# Shaping an antibody against a sulfur carrier protein

The target is the sulfur carrier subunit of molybdopterin synthase from Acidobacteriota. Its binding site spans a helical stretch and nearby loops, mixing charged side chains with leucines and prolines.

Target sequence: MRVQVLFFGVLRDLVGRASETLELDEDATVADVLEHYQSRIPKIREMLPSLALSVNQHYSGPGAVLGNGDEVALLPPVSGGACR

The binder is an antibody Fv, which starts as: VH: DVQLQESGPSLVKPSQTLSLTCSVTGDSVTSVLWSWIRKFPGNRLEYMGYVDIDGDTYYNPSLKSRISITRDTSKNQYYLDLNSVTTEDTATYYCANFNLKYWGQGTLVTVSA VL: DIVLTQSPATLSVTPGNSVSLSCRASQSVSWLLHWYQQKSHESPRLLIKYADVRASGIPSRFRGRGRGTRFRLSINSVETEDFGMYFCQQPVTENLTFGGGTKLEIK

Residues are numbered sequentially along each chain, not by an antibody scheme, and binder residues are marked heavy or light. All structures and outcomes here are computed rather than measured, so real binding may differ. Each round makes its swaps on the running best.

## 1. What happens with light P91I and light E94L?

The pair is predicted to boost binding and becomes the running best. Light E94 in CDR-L3 sits near target E46, putting two negative charges together, and leucine removes one of them. Light I91 packs against target R45, which the proline only grazes, while heavy V32, L33 and F98 gain contacts around target R40 and P42. Relief of repulsion is a plausible cause, though neither swap is tested alone.

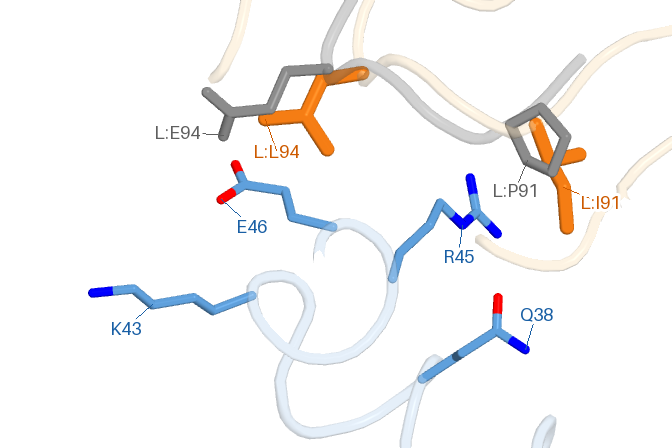
Light E94L and P91I, with old side chains in gray, new ones in orange, and target Q38, K43, R45 and E46 in blue. These views use one predicted model apiece and draw its polar contacts as dashes; the text goes by what most predictions agree on, which may be fewer bonds.

## 2. How do heavy V32L and light K49G fare?

Predicted binding is sharply reduced, and both are dropped. Light K49, a framework residue, forms salt bridges with target D32 and E35, which glycine cannot do. Heavy V32 in CDR-H1 rests on target S39 and R40, where leucine might crowd. The variant cannot be placed reliably on the target, so either explanation is conjecture.

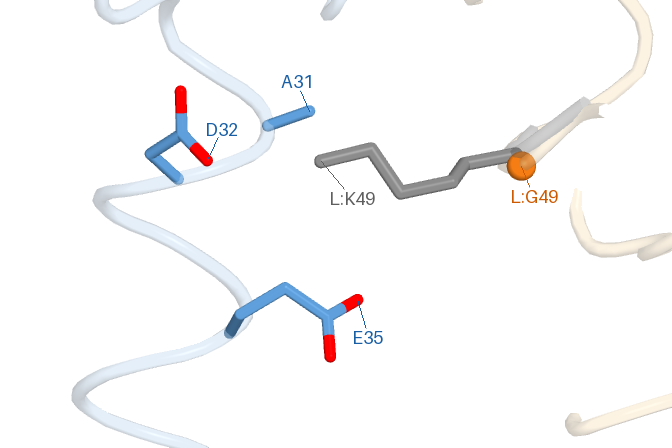
Light K49G beside target A31, D32 and E35.

## 3. Does light V92A make a difference?

Predicted binding is unchanged, so the running best stays. This CDR-L3 valine has no consistent contact, and alanine only brushes target P49. Some heavy-chain packing on target R40 and P42 disappears without evident cost.

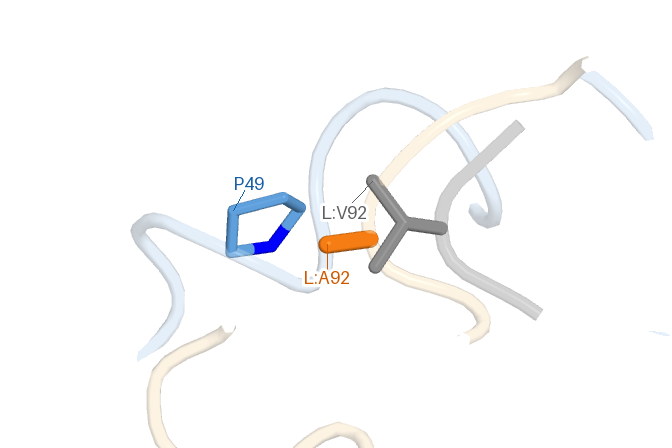
Light V92A near target P49.

## 4. What comes of heavy L33M, heavy Y50L and light L96P?

The set is predicted to be severely damaging and is discarded. In the running best, heavy L33 shares a backbone hydrogen bond with target S39 and lies against target R40 and P42. Heavy Y50 also meets that proline, while light L96 just reaches target R45. With no dependable model of the new complex, the loss cannot be traced to one swap.

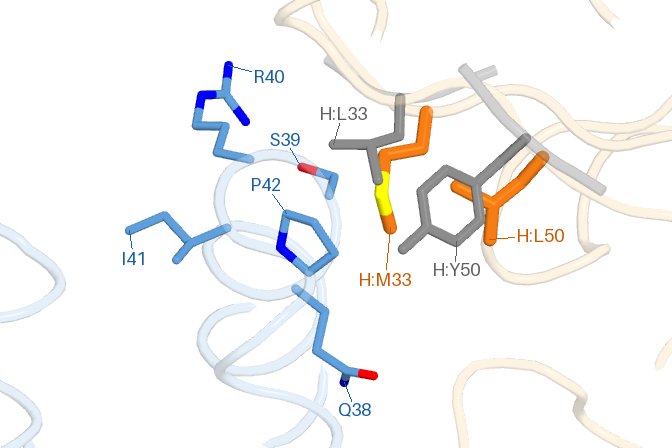
Heavy L33M and Y50L alongside target residues Q38 through P42.

## 5. What do light S30R, V92A and L96T do together?

They are predicted to boost binding greatly, and all three carry forward. Light S30 in CDR-L1 hardly reaches target P49, whereas the longer arginine packs against it and hydrogen bonds to the backbone of target L48, P49 and L51. Light A92 skims target P49, and light T96 gives up a faint contact with target R45.

Nearby, light W31 trades target L48 for L53, and light L94 gains target R45. The new hydrogen bonds stand out, but that does not establish them as the cause.

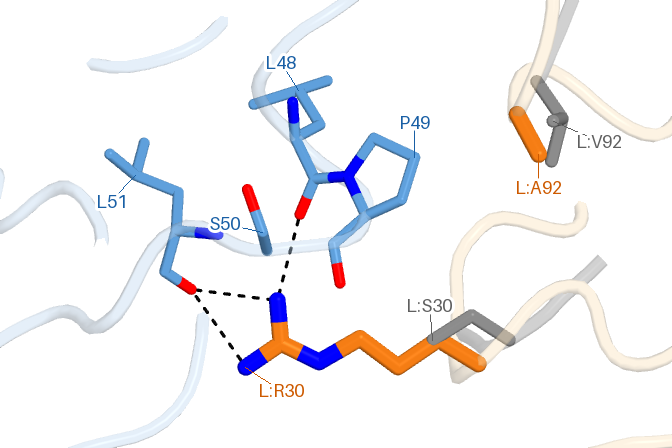
Light S30R and V92A with target L48, P49, S50 and L51.

## 6. How does light L32I affect binding?

This variant is predicted to bind more weakly, so leucine stays. Both isomers pack against target L48 and P49 from CDR-L1, but light Y50 loses its hydrogen bond to target E35. Branching closer to the backbone may nudge that neighboring tyrosine.

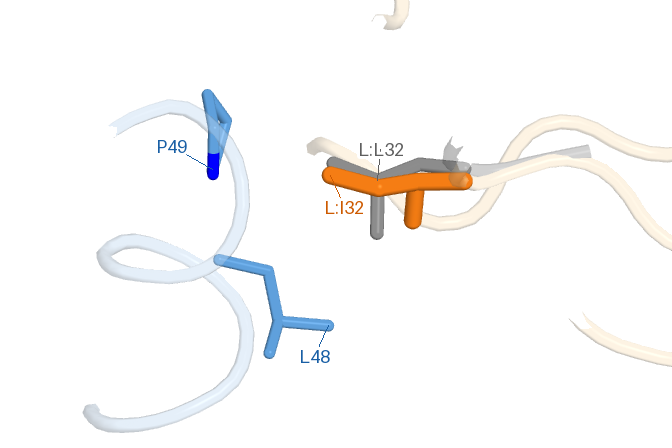
Light L32I next to target L48 and P49.

## 7. What about heavy L33F with light Y50W and I91T?

These swaps are predicted to diminish binding steeply, and none is kept. Light Y50 in CDR-L2 nestles among target A31, L34, E35 and P62 and hydrogen bonds to target E35 and Q38. Tryptophan is bulkier and lacks its hydroxyl. Heavy F33 adds bulk near target R40 and P42, and light T91 offers target R45 less nonpolar surface. Any of these could matter, since the variant's placement is uncertain.

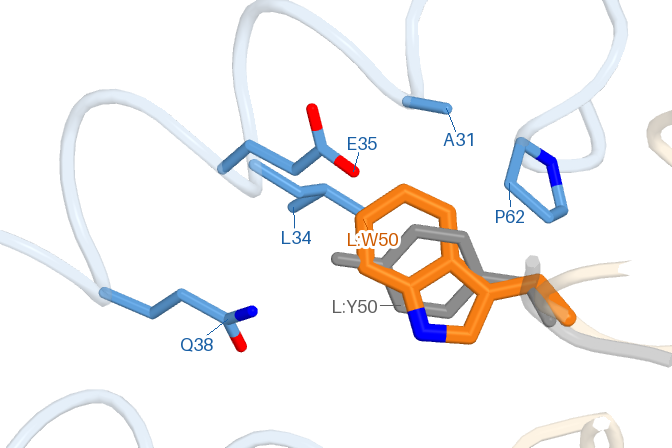
Light Y50W among target A31, L34, E35, Q38 and P62.

## 8. What does heavy L33A do?

It is predicted to be advantageous and joins the running best. Alanine gives up leucine's packing on target R40 and P42 but keeps the backbone hydrogen bond to target S39. Heavy D52 now meets target P42, and heavy F98 meets target S39. A small side chain in this part of CDR-H1 probably lets the neighboring loops settle closer.

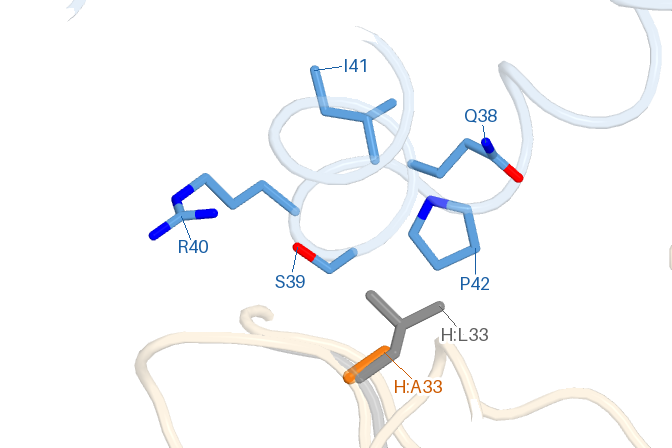
Heavy L33A facing target residues Q38 through P42.

## 9. Do heavy S31K, heavy I53V and light L94M change anything?

They are predicted to be tolerated, with no gain, and are left behind. Heavy K31 grazes target R40 much as serine does, while heavy V53 in CDR-H2 loosens the packing on that arginine. Light M94 keeps leucine's contacts with target K43, R45 and E46 but loses P42. These positions appear to allow some variation.

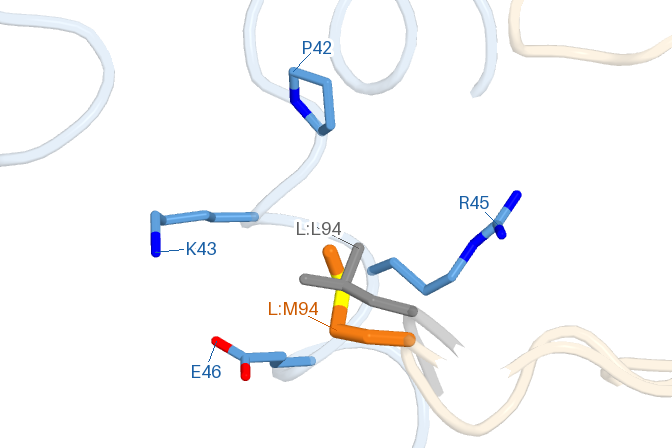
Light L94M with target P42, K43, R45 and E46.

## 10. What is the effect of light R30L?

Predicted binding holds steady, and arginine remains. Leucine still lies against target P49 but makes none of the hydrogen bonds to the target backbone, and light W31 loses target L53. Those bonds therefore look dispensable. If this position contributes to the gain in round 5, reaching the proline may be what counts.

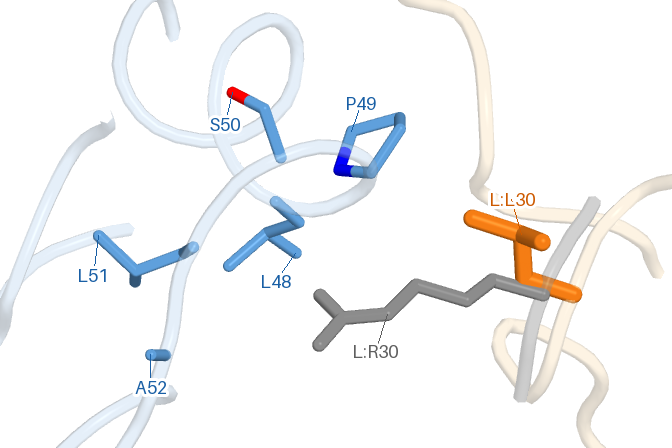
Light R30L beside target residues L48 through A52.

## 11. How do light L32T, Y50K and I91V turn out?

The design is predicted to bind more weakly and is set aside. Light K50 retains packing on target A31, L34 and P62 but loses the hydrogen bonds to target E35 and Q38, and forms no salt bridge in return. Light T32 keeps target L48 but lets go of P49, light V91 still meets target R45, and light W31 gains target L48. The losses at light 50 and 32 are the likeliest causes.

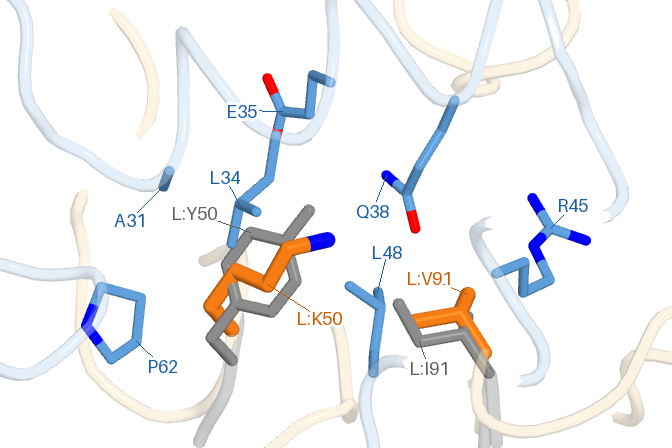
Light Y50K and I91V with target residues including E35, Q38, R45 and P62.

## 12. Does light A92L matter?

Predicted binding is about the same, so alanine stays. Leucine makes fuller contact with target P49, but light R30 loses its bonds to target L48 and L51, and light W31 shifts from target L53 to L48. The changes may offset one another, or simply matter little.

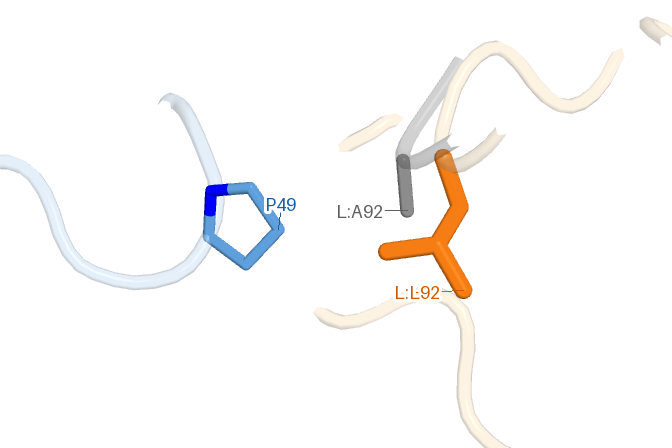
Light A92L next to target P49.

## 13. What follows from heavy F98W?

This swap is predicted to be highly damaging and is rejected. From CDR-H3, phenylalanine contacts target Q38, S39, P42 and R45. Tryptophan keeps the first two but leaves the others for target E35, while heavy N99 loses its packing and backbone hydrogen bond there. The larger ring apparently cannot occupy the same niche.

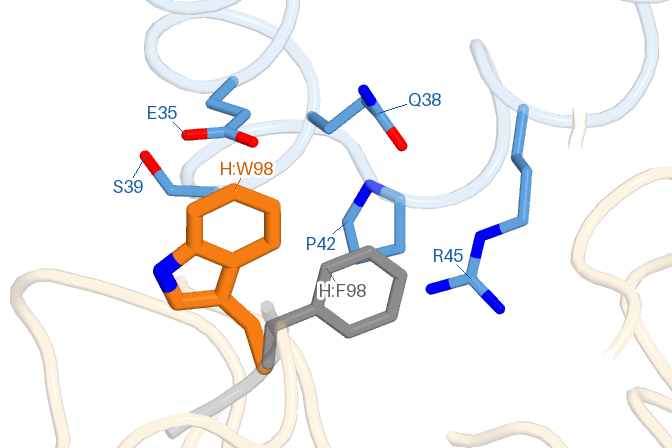
Heavy F98W among target E35, Q38, S39, P42 and R45.

## 14. How does the design respond to light I91G?

Glycine is predicted to be tolerated, though it is not adopted. Isoleucine's packing on target R45 gives way to glancing contacts with target R45 and L48, and light R30 loses its bond to target P49. The isoleucine side chain thus seems unnecessary here, which fits the idea that light E94L helps in round 1.

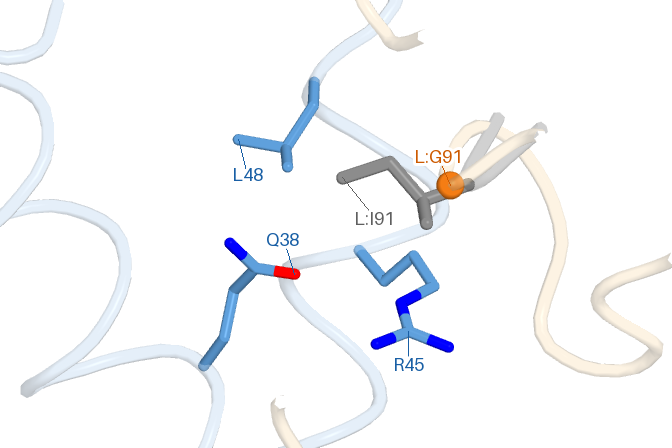
Light I91G near target Q38, R45 and L48.

## 15. What happens with light T93L?

Predicted binding is unchanged, as is the running best. Threonine and leucine both barely reach target R45, suggesting that this CDR-L3 position lies on the fringe of the interface.

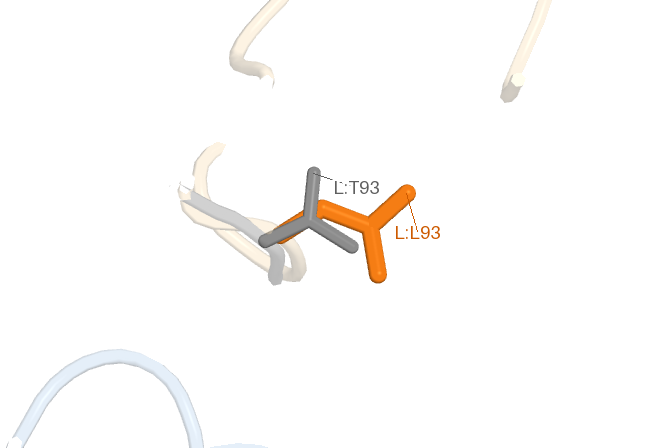
Light T93L, with no target residue close enough to be drawn.

## 16. How do heavy N99L and light T93N fare?

Together they are predicted to be neutral, and neither is retained. Heavy L99 still packs against target E35 but lacks asparagine's hydrogen bond to its backbone. Light N93 stays peripheral, while light L94 gains a backbone hydrogen bond with target E46. That may compensate for several lost contacts, including the salt bridge from light K49 to target D32.

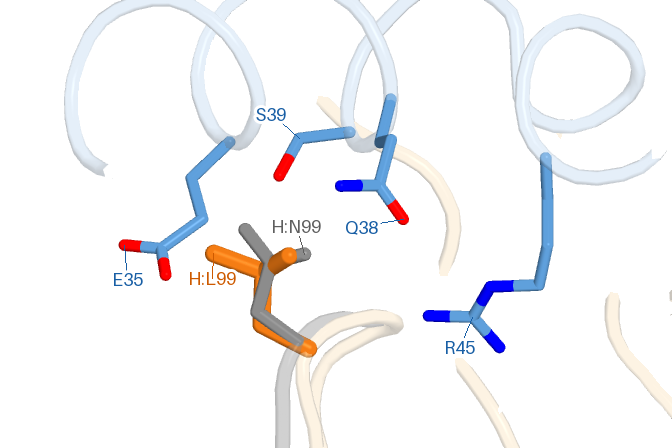
Heavy N99L beside target E35, Q38, S39 and R45.

## 17. What does heavy F98P do?

Predicted binding is reduced, so phenylalanine stays. Proline holds none of the aromatic ring's contacts with target Q38, S39, P42 and R45, and light I91 also loses target R45. Read with round 13, this suggests a niche that proline underfills and tryptophan overfills, although proline may also reshape the loop.

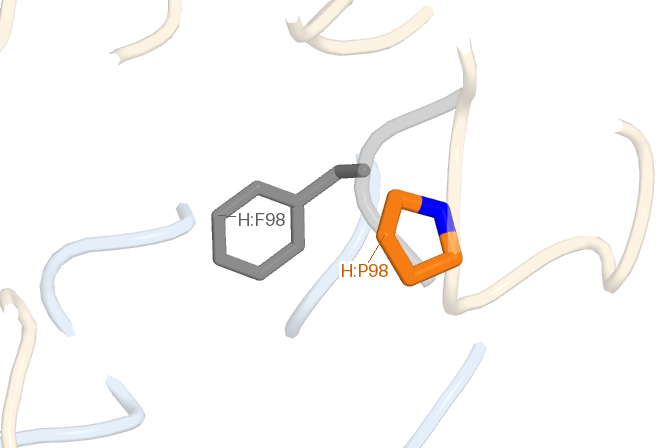
Heavy F98P, with the old binder laid onto the new pose and no target residue near enough to be drawn.

## 18. What comes of light R30Y and Y50H?

The pair is predicted to diminish binding and is not kept. Light Y30 preserves packing on target P49, and light H50 on target A31, L34 and P62, but both lose their predecessors' hydrogen bonds. Light W31 also moves from target L34, L53 and P62 to L48 and P49. Since round 10 sheds the arginine's bonds without cost, suspicion falls on the histidine or the displaced tryptophan.

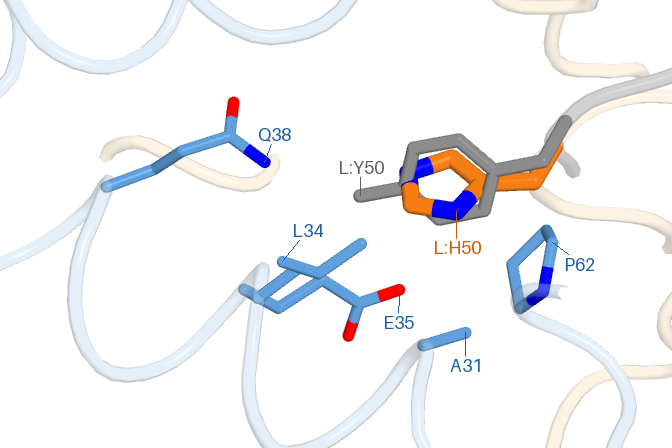
Light Y50H among target A31, L34, E35, Q38 and P62.

## Which design comes out best?

The overall best comes from round 8 and carries heavy L33A with light S30R, P91I, V92A, E94L and L96T. It is predicted to bind far more tightly than the start, and its interface is modelled with confidence.

Final sequence: VH: DVQLQESGPSLVKPSQTLSLTCSVTGDSVTSVAWSWIRKFPGNRLEYMGYVDIDGDTYYNPSLKSRISITRDTSKNQYYLDLNSVTTEDTATYYCANFNLKYWGQGTLVTVSA VL: DIVLTQSPATLSVTPGNSVSLSCRASQSVRWLLHWYQQKSHESPRLLIKYADVRASGIPSRFRGRGRGTRFRLSINSVETEDFGMYFCQQIATLNTTFGGGTKLEIK

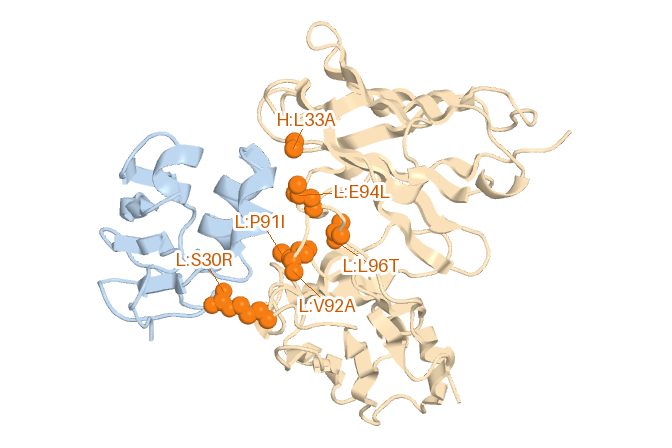
The whole final complex, with the target in pale blue, the binder in pale orange, and side chains that differ from the start as orange spheres.

## What does this target want from a binder?

The predictions favor two closely fitted aromatic residues. Heavy F98 lies against target Q38, S39, P42 and R45, and both replacements tried reduce predicted binding. Light Y50 combines packing with hydrogen bonds to target E35 and Q38. Every design replacing it fares worse, though always with other swaps present.

Around these, the predictions favor a small residue at heavy 33, with its backbone bonded to target S39, and leucine at light 32 against target L48 and P49. Less directly, they support light K49 facing target D32 and E35, light W31 on target L34 and P62, an uncharged side chain at light 94, and one at light 30 long enough to reach target P49. Light 91, 92 and 93 accept varied side chains.

The models argue against enlarging or removing the ring at heavy 98, against branching near the backbone at light 32 and, more tentatively, against a negative charge beside target E46. On this surface, predicted binding appears to depend more on how well side chains fit than on added bulk or extra hydrogen bonds.